Nanobody swaps against an Agrococcus plasmid stabilization protein

The target was a plasmid stabilization protein from Agrococcus, or possibly one domain of it. Its site combined helix, strand and loop residues into a largely hydrophobic surface with several arginines.

Target sequence: MTLSDWSEHPAARAELLAAADRLPIDVASMLIDAAERAVEDVLAHPDAWPALSTAETNATIRRRTIRPFRMGVVYVVADQRVRVLAYAHERREPGYWASRIEDST

Starting nanobody (VHH): QVQLQESGGGLVQPGGSLRLSCAASGDFNEDILVGWYRQAPGHQRELVAVKIDDGDASYTESVKGRFTISRDNARKMVYLQMNSLKPEDTAVYYCNAMQFVYEDGGLGAEDYWGQGTQVTVSS

The two are predicted to dock like this:
Amino acid sequence: MTLSDWSEHPAARAELLAAADRLPIDVASMLIDAAERAVEDVLAHPDAWPALSTAETNATIRRRTIRPFRMGVVYVVADQRVRVLAYAHERREPGYWASRIEDST
Amino acid sequence: QVQLQESGGGLVQPGGSLRLSCAASGDFNEDILVGWYRQAPGHQRELVAVKIDDGDASYTESVKGRFTISRDNARKMVYLQMNSLKPEDTAVYYCNAMQFVYEDGGLGAEDYWGQGTQVTVSS
């Protein structure tokens, strides 16, 4: 199944931009491009990426890696739509994005 | 902790070719972003090429089609093949490794640099 309808939580966009701001400009561009490609991968294959173990929700939350930046696209699929919840560093506290599931119903 | 050593620089005529090598030691792996930067006298250090593992490479516009970055993770080597060299390519070339880390609640980066190798393109 391939999807094209998607949205991005404002806090996720803020996280990506904050991460990019910590990098030299050319490397920051690579991070942004890699994140975009990861979202494209999610849209092309929404069920292909690993589900996260979390107690914060009944929804299936998945993560697609953004290499080599040690970050990932954290997302949920609802109503044939991908909702990007976070661009989360792999060592960030698991589930910190949980409140964002309900913010953009 | 990554240590880098460049080699292969030298004097070459316009239109010539050189191959730069960078030997890495320490925690060098496929998750390290590798690159080549250069600095001409009176100029700031600028990106030449950067490469993610076996994936895409990015090049500054002035070297596209002429320079190729590659890496051999098993041998911990990074290369820059430079063809069709021009006088404006004259610079000290630096090998770079960038390791992404978690700092202050977010993404951070640690840079490692070689000592540099001189490339001189002289008419």

Nothing here was measured: the structures were predicted, and every binding outcome was inferred from them. Residues are numbered sequentially along each chain, not by an antibody scheme.

At the start, the binder's L33 (CDR1), V50 and I52 (CDR2) gathered around target M30, and its D31 (CDR1) formed a salt bridge with target R67. In CDR3, F100 lay against the target's L23, V27, P68 and F69, while L107 met the target's A19 and M71. Each round made one swap in the baseline, the best design up to that point.

Round 1 tried F100Y in CDR3, and predicted binding was far weaker. Phenylalanine had sat among hydrophobic target residues, with a backbone hydrogen bond to target R70. The variant could not be placed reliably on the target. An added hydroxyl may have been costly in such nonpolar surroundings, and F100 stayed.

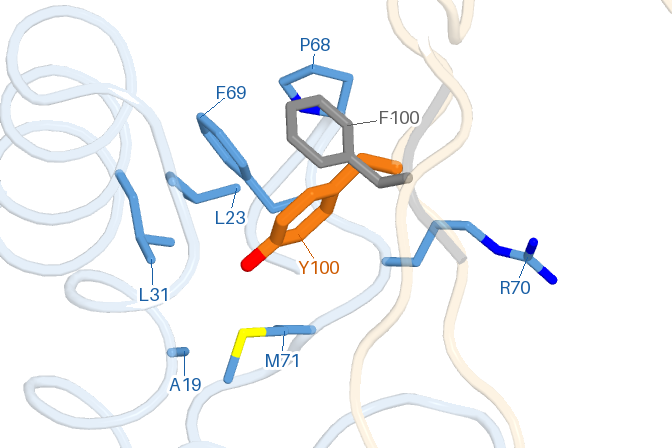
F100Y laid onto the earlier pose near target L23, P68 and F69, with the old side chain gray, the new one orange and target residues blue. Here and below, any dashes link polar atoms that lie close in one sampled model; the text follows the consensus of the predictions, so the two can differ.

In round 2, L107Y in CDR3 came out ahead in the prediction. Leucine had touched target A19 and M71; tyrosine lay along target A18, A19 and R22 and retained the backbone hydrogen bond to R22. The broader ring may have covered this helix better, although contacts also shifted elsewhere, with binder L33 leaving target V27 and M30 for P68. Y107 was carried forward.

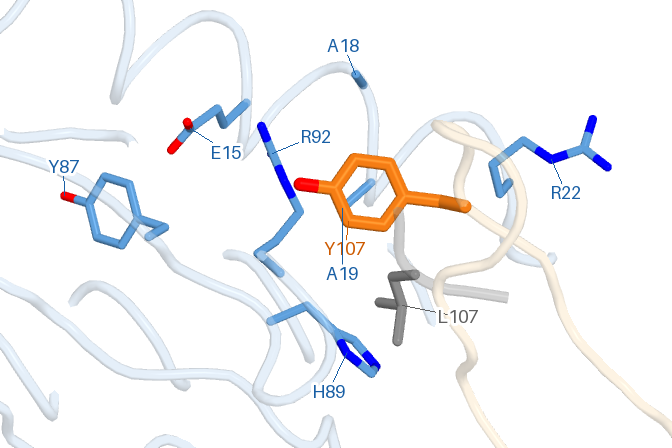
L107Y beside target A18, A19, R22 and H89.

D31S, in round 3, left predicted binding about the same. In this baseline the CDR1 aspartate rested against target R70 but also sat near the like charge of target E90. Serine only grazed target P68 and R70, so relief from repulsion may have offset the lost contact. D31 was retained.

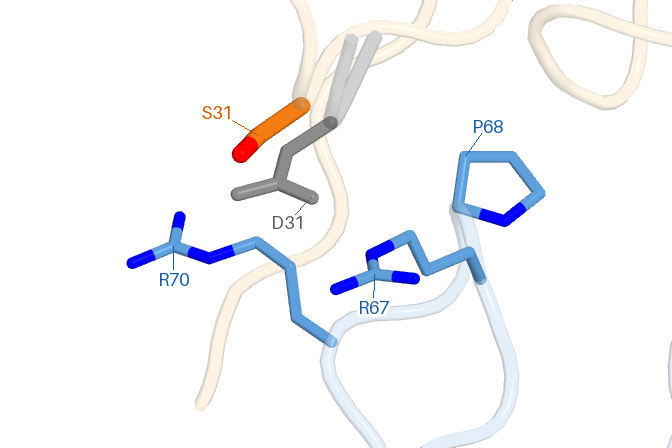
D31S with target R67, P68 and R70.

Round 4 tested D31M, and the predicted effect was negative. Methionine gave up the contact with target R70 and found no lasting partner, while binder D56 lost its salt bridge to target R37. A long nonpolar chain probably had little to gain in this charged neighborhood. The baseline stood.

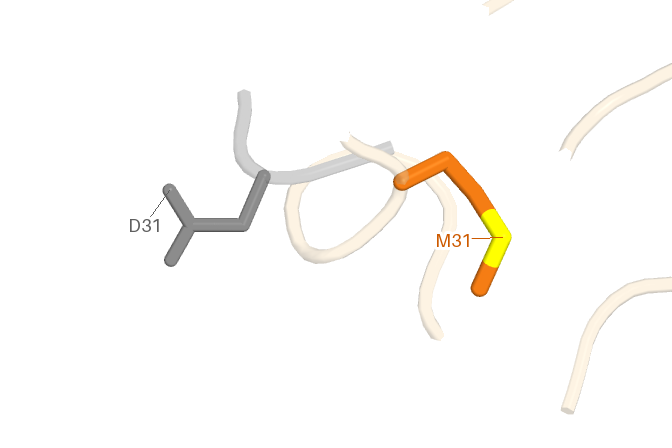
D31M with the old binder laid onto the new pose and no target residue near enough to draw.

Round 5 brought I52F in CDR2, which made little difference to the prediction. Phenylalanine touched target M30, P68 and F69, just as isoleucine had. There was apparently room for a ring, but it reached no new partner, and the swap was not kept.

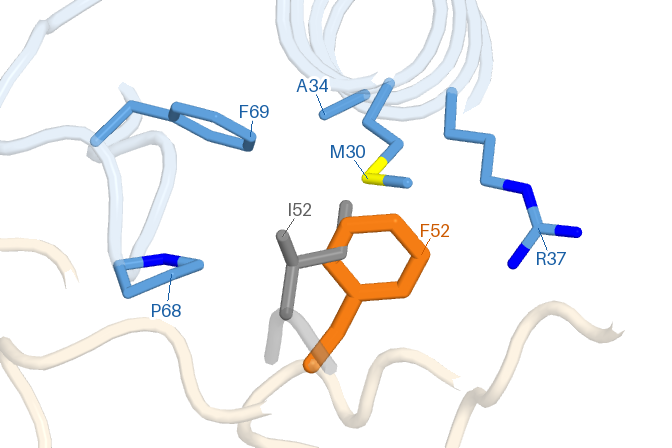
I52F next to target M30, P68 and F69.

With Y107R in round 6, predicted binding became far weaker. The tyrosine had lain against target A18, A19 and R22, whereas the arginine variant yielded no dependable model of the complex. Losing the ring while bringing positive charge near target R22 and R92 was a plausible cause. Y107 remained.

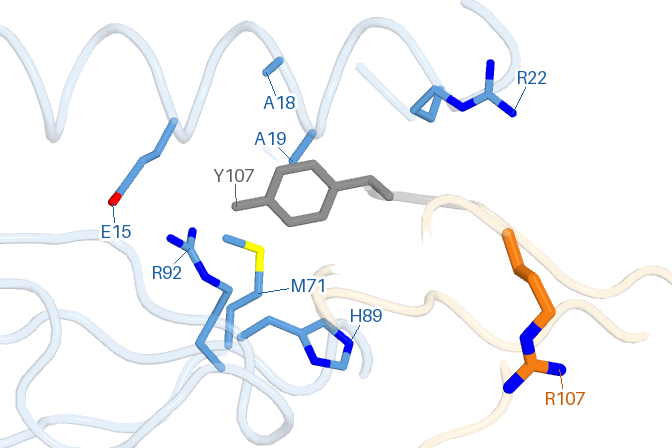
Y107R laid onto the earlier pose, with target A18, A19, R22 and R92.

The predicted effect of I52T in round 7 was neutral. Threonine still reached target M30 and P68, though no longer F69. Tolerance of a smaller, more polar residue suggested that this position's contact with target F69 mattered little. The baseline did not change.

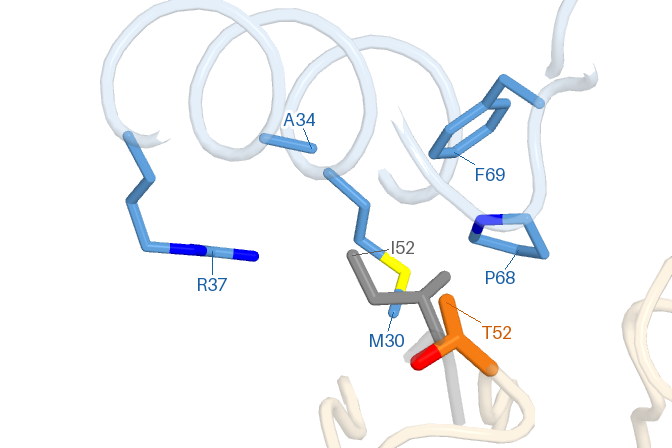
I52T alongside target M30, P68 and F69.

Round 8 repeated F100Y, now with binder Y107 present, and it came out behind in the prediction. Tyrosine kept the ring's contacts with target A19, L23, F69, M71 and H89 and gained a hydrogen bond to the A19 backbone, but its backbone bond to target R70 disappeared. The new bond may not have repaid the cost of burying a hydroxyl, so F100 again stayed.

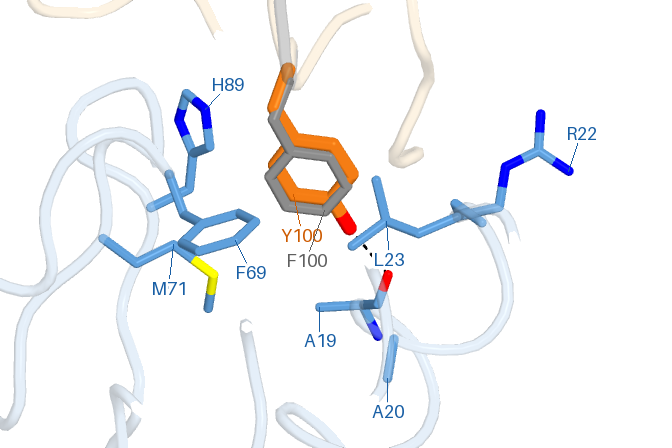
F100Y among target A19, L23, F69, M71 and H89.

In round 9, D56L in CDR2 was expected to help. Aspartate had formed a salt bridge with target R37, and leucine instead leaned against that arginine. Exposed salt bridges often contribute little, and arginine has a nonpolar stem that leucine can cover. The benefit could also have been indirect: binder L33 and F100 both regained target V27, while binder I52 withdrew from target P68 and F69. L56 joined the baseline.

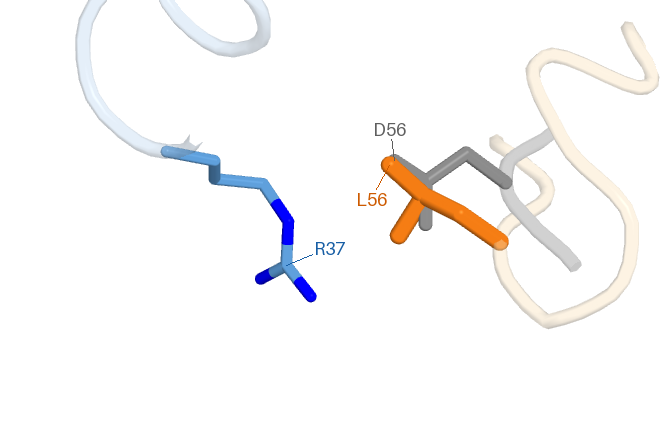
D56L beside target R37.

Round 10 tried I52V, and predicted binding was weaker. Isoleucine now touched only target M30; valine reached both M30 and P68, and binder S58 also met M30. These contacts did not explain the decline, and the swap was dropped.

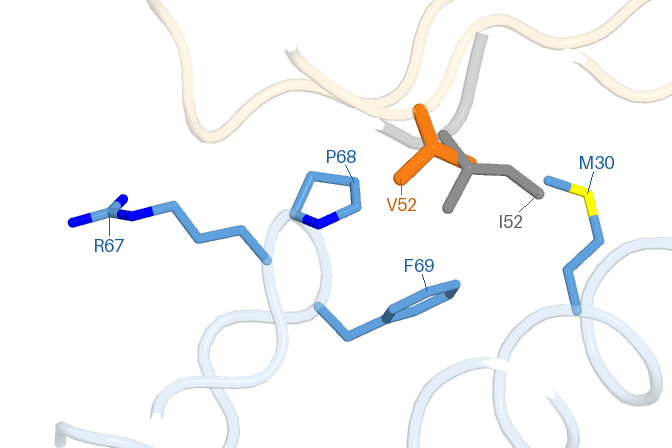
I52V near target M30, R67, P68 and F69.

Y107I, the swap in round 11, was expected to hurt. In the current baseline, tyrosine lay against target A19, L23, M71 and H89 and hydrogen bonded to the backbone of target F69. Isoleucine stayed in the same area but lost that bond and the M71 contact, and binder F100 and Y102 lost hydrogen bonds to target H89 and R92, respectively. Hydrophobic bulk alone seemed insufficient, and Y107 was kept.

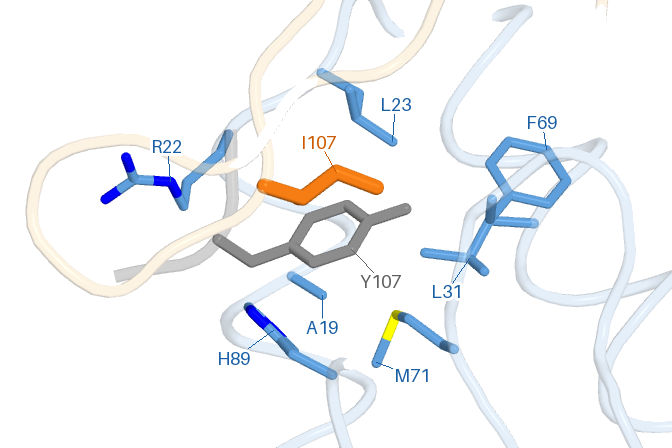
Y107I surrounded by target A19, R22, L23, F69, M71 and H89.

Round 12 tested I52P, which came out level in the prediction. Proline preserved the contact with target M30 and added target P68. Its constrained backbone appeared to be tolerated without offering an advantage, so I52 stayed.

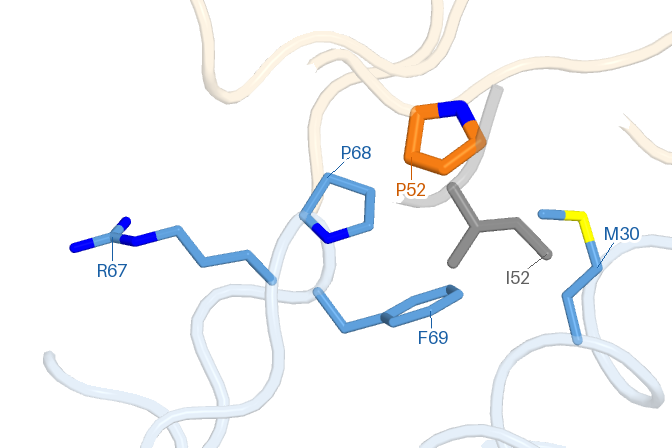
I52P with target M30, P68 and F69.

In round 13, D31I had a strongly negative predicted effect. The baseline aspartate formed a salt bridge with target R67 and touched target R70, while the isoleucine variant settled into no trustworthy arrangement. A branched hydrophobe was probably a poor substitute for a carboxylate beside these arginines. It was discarded.

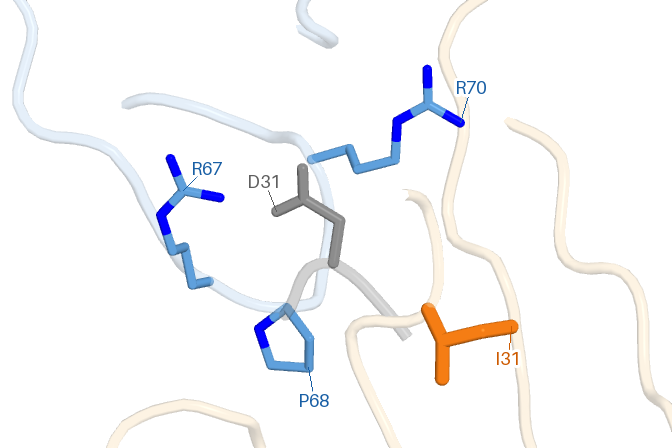
D31I laid onto the earlier pose, beside target R67, P68 and R70.

Round 14 made M98R in CDR3, and the variant came out far behind in the prediction. Both side chains touched target V27, so the contacts alone did not account for the loss. One possibility was the cost of stripping water from a charged group against a nonpolar surface. M98 remained.

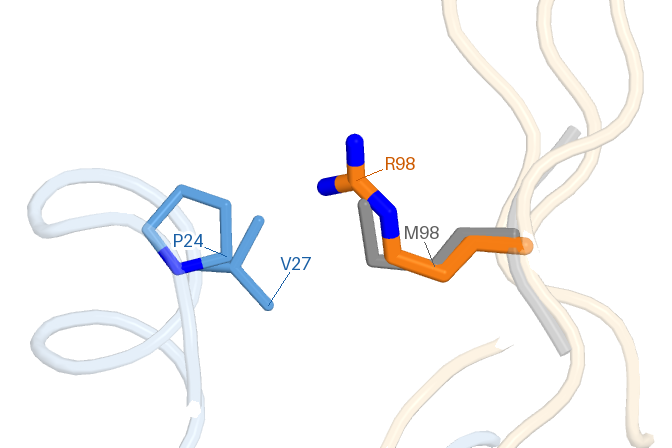
M98R next to target P24 and V27.

Predicted binding was weaker with D31Y in round 15. Tyrosine still rested on target R70 but could not supply the salt bridge to target R67, and binder F100 lost its backbone hydrogen bonds to target R70 and H89. As with methionine and isoleucine, a larger uncharged residue seemed ill suited here. The baseline held.

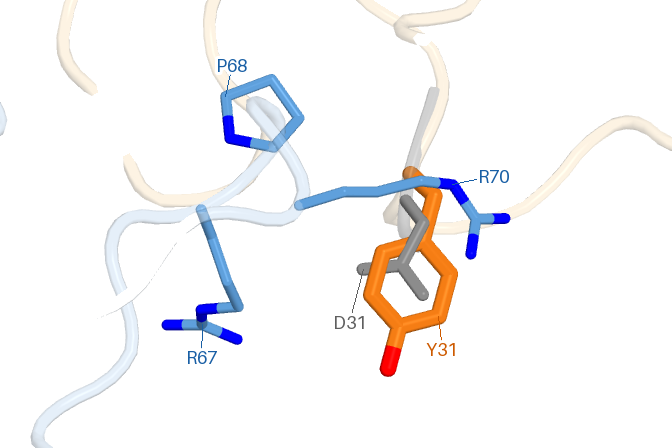
D31Y near target R67, P68 and R70.

Round 16 introduced F100M, which was expected to hurt. Methionine retained the backbone hydrogen bonds and the contacts with target L23 and F69, but traded target V27 and P68 for A19. Binder Y107 also lost its bond to the target F69 backbone. A flexible chain probably filled this space less well than a flat ring, and F100 was retained.

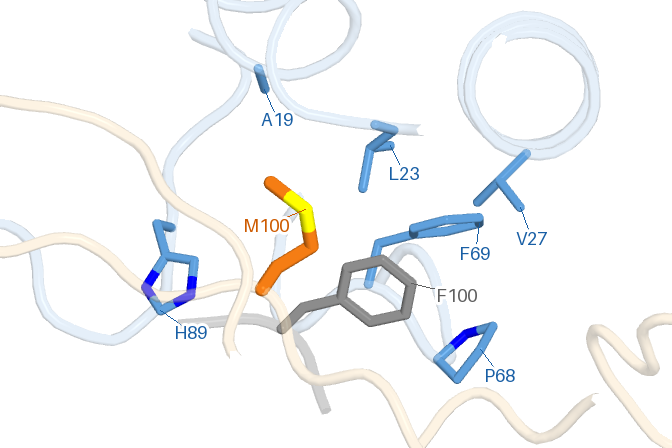
F100M among target A19, L23, V27, P68 and F69.

For Q99D in round 17, the predicted effect was positive. This CDR3 glutamine had had no consistent partner, whereas aspartate formed a salt bridge with target R70. Binder D31 now paired with R70 too, although binder F100 lost its backbone bond to it. Flanking the arginine with negative charge appeared to outweigh that loss, and D99 was carried forward.

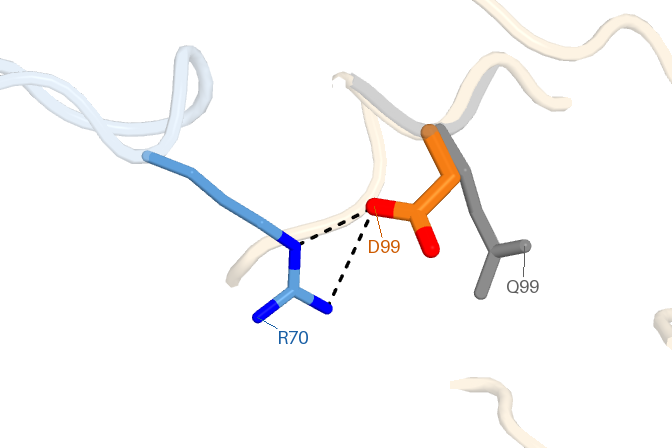
Q99D beside target R70.

Round 18 tried G55P in CDR2, with essentially no change in predicted binding. Neither glycine nor proline engaged the target consistently. The neighboring binder L56 recovered a contact with target R37 that had lapsed in the baseline, but this brought no evident benefit, and G55 stayed.

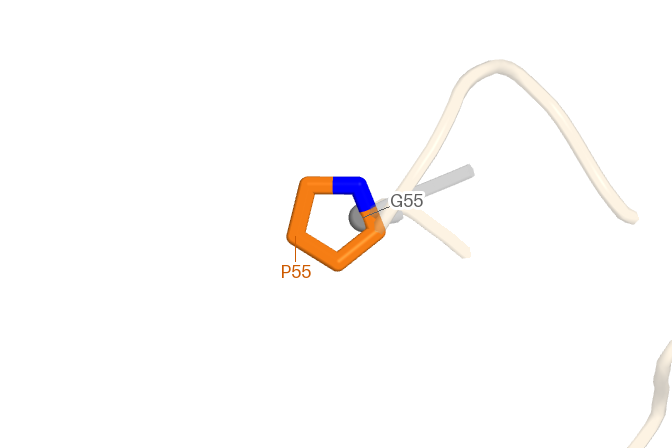
G55P, with no target residue close enough to show.

In round 19, I52A was expected neither to help nor to hurt. Alanine touched target P68 in place of M30, while binder L33 picked up the M30 contact. That neighbor may have compensated for the shorter side chain. The swap was not adopted.

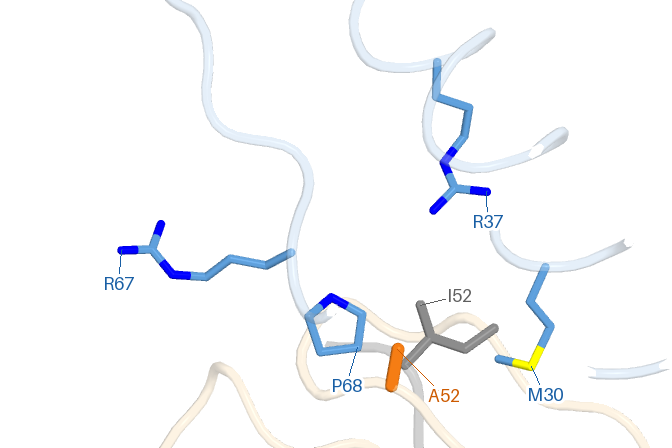
I52A near target M30, R37, R67 and P68.

The best design was the baseline set in round 17, carrying D56L, Q99D and L107Y. Its predicted binding was far stronger than that of the starting nanobody, and its interface was modelled with confidence.

Final sequence: QVQLQESGGGLVQPGGSLRLSCAASGDFNEDILVGWYRQAPGHQRELVAVKIDDGLASYTESVKGRFTISRDNARKMVYLQMNSLKPEDTAVYYCNAMDFVYEDGGYGAEDYWGQGTQVTVSS

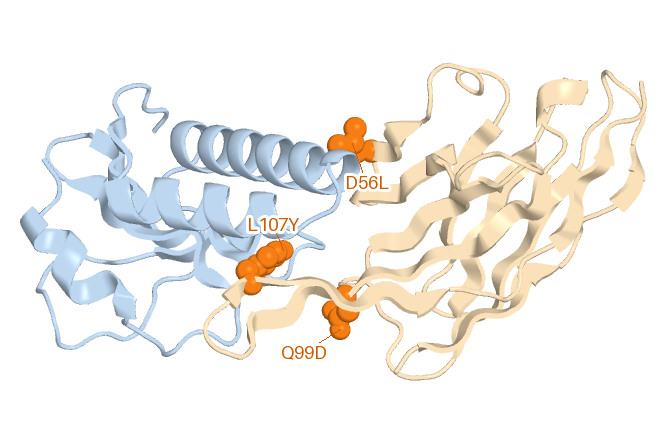
The final complex, with the target pale blue, the binder pale orange and the side chains changed by D56L, Q99D and L107Y as orange spheres.

Taken together, the predictions favored an aromatic core in CDR3. Binder position 100 did best as phenylalanine, against target L23, V27, P68 and F69; tyrosine and methionine both fell short. Position 107 did best as tyrosine, which in the final model covered target A19, L23, M71 and H89 and hydrogen bonded to the target F69 backbone. Nonpolar binder M98 covered target P24 and V27. Arginine at either 98 or 107 was among the clearest things to avoid.

Around that core, the predictions favored aspartates at binder positions 31 and 99, with D31 facing target R67 and both facing target R70. Small, polar serine was tolerated at 31 in an earlier baseline, but methionine, isoleucine and tyrosine were disfavored. In CDR2, leucine was preferred to aspartate at 56, although its contact with target R37 came and went. Position 52 accepted varied side chains without improving, valine being an unexplained setback, so it appeared to carry less of the interface than the CDR3 rings and the acidic residues beside them.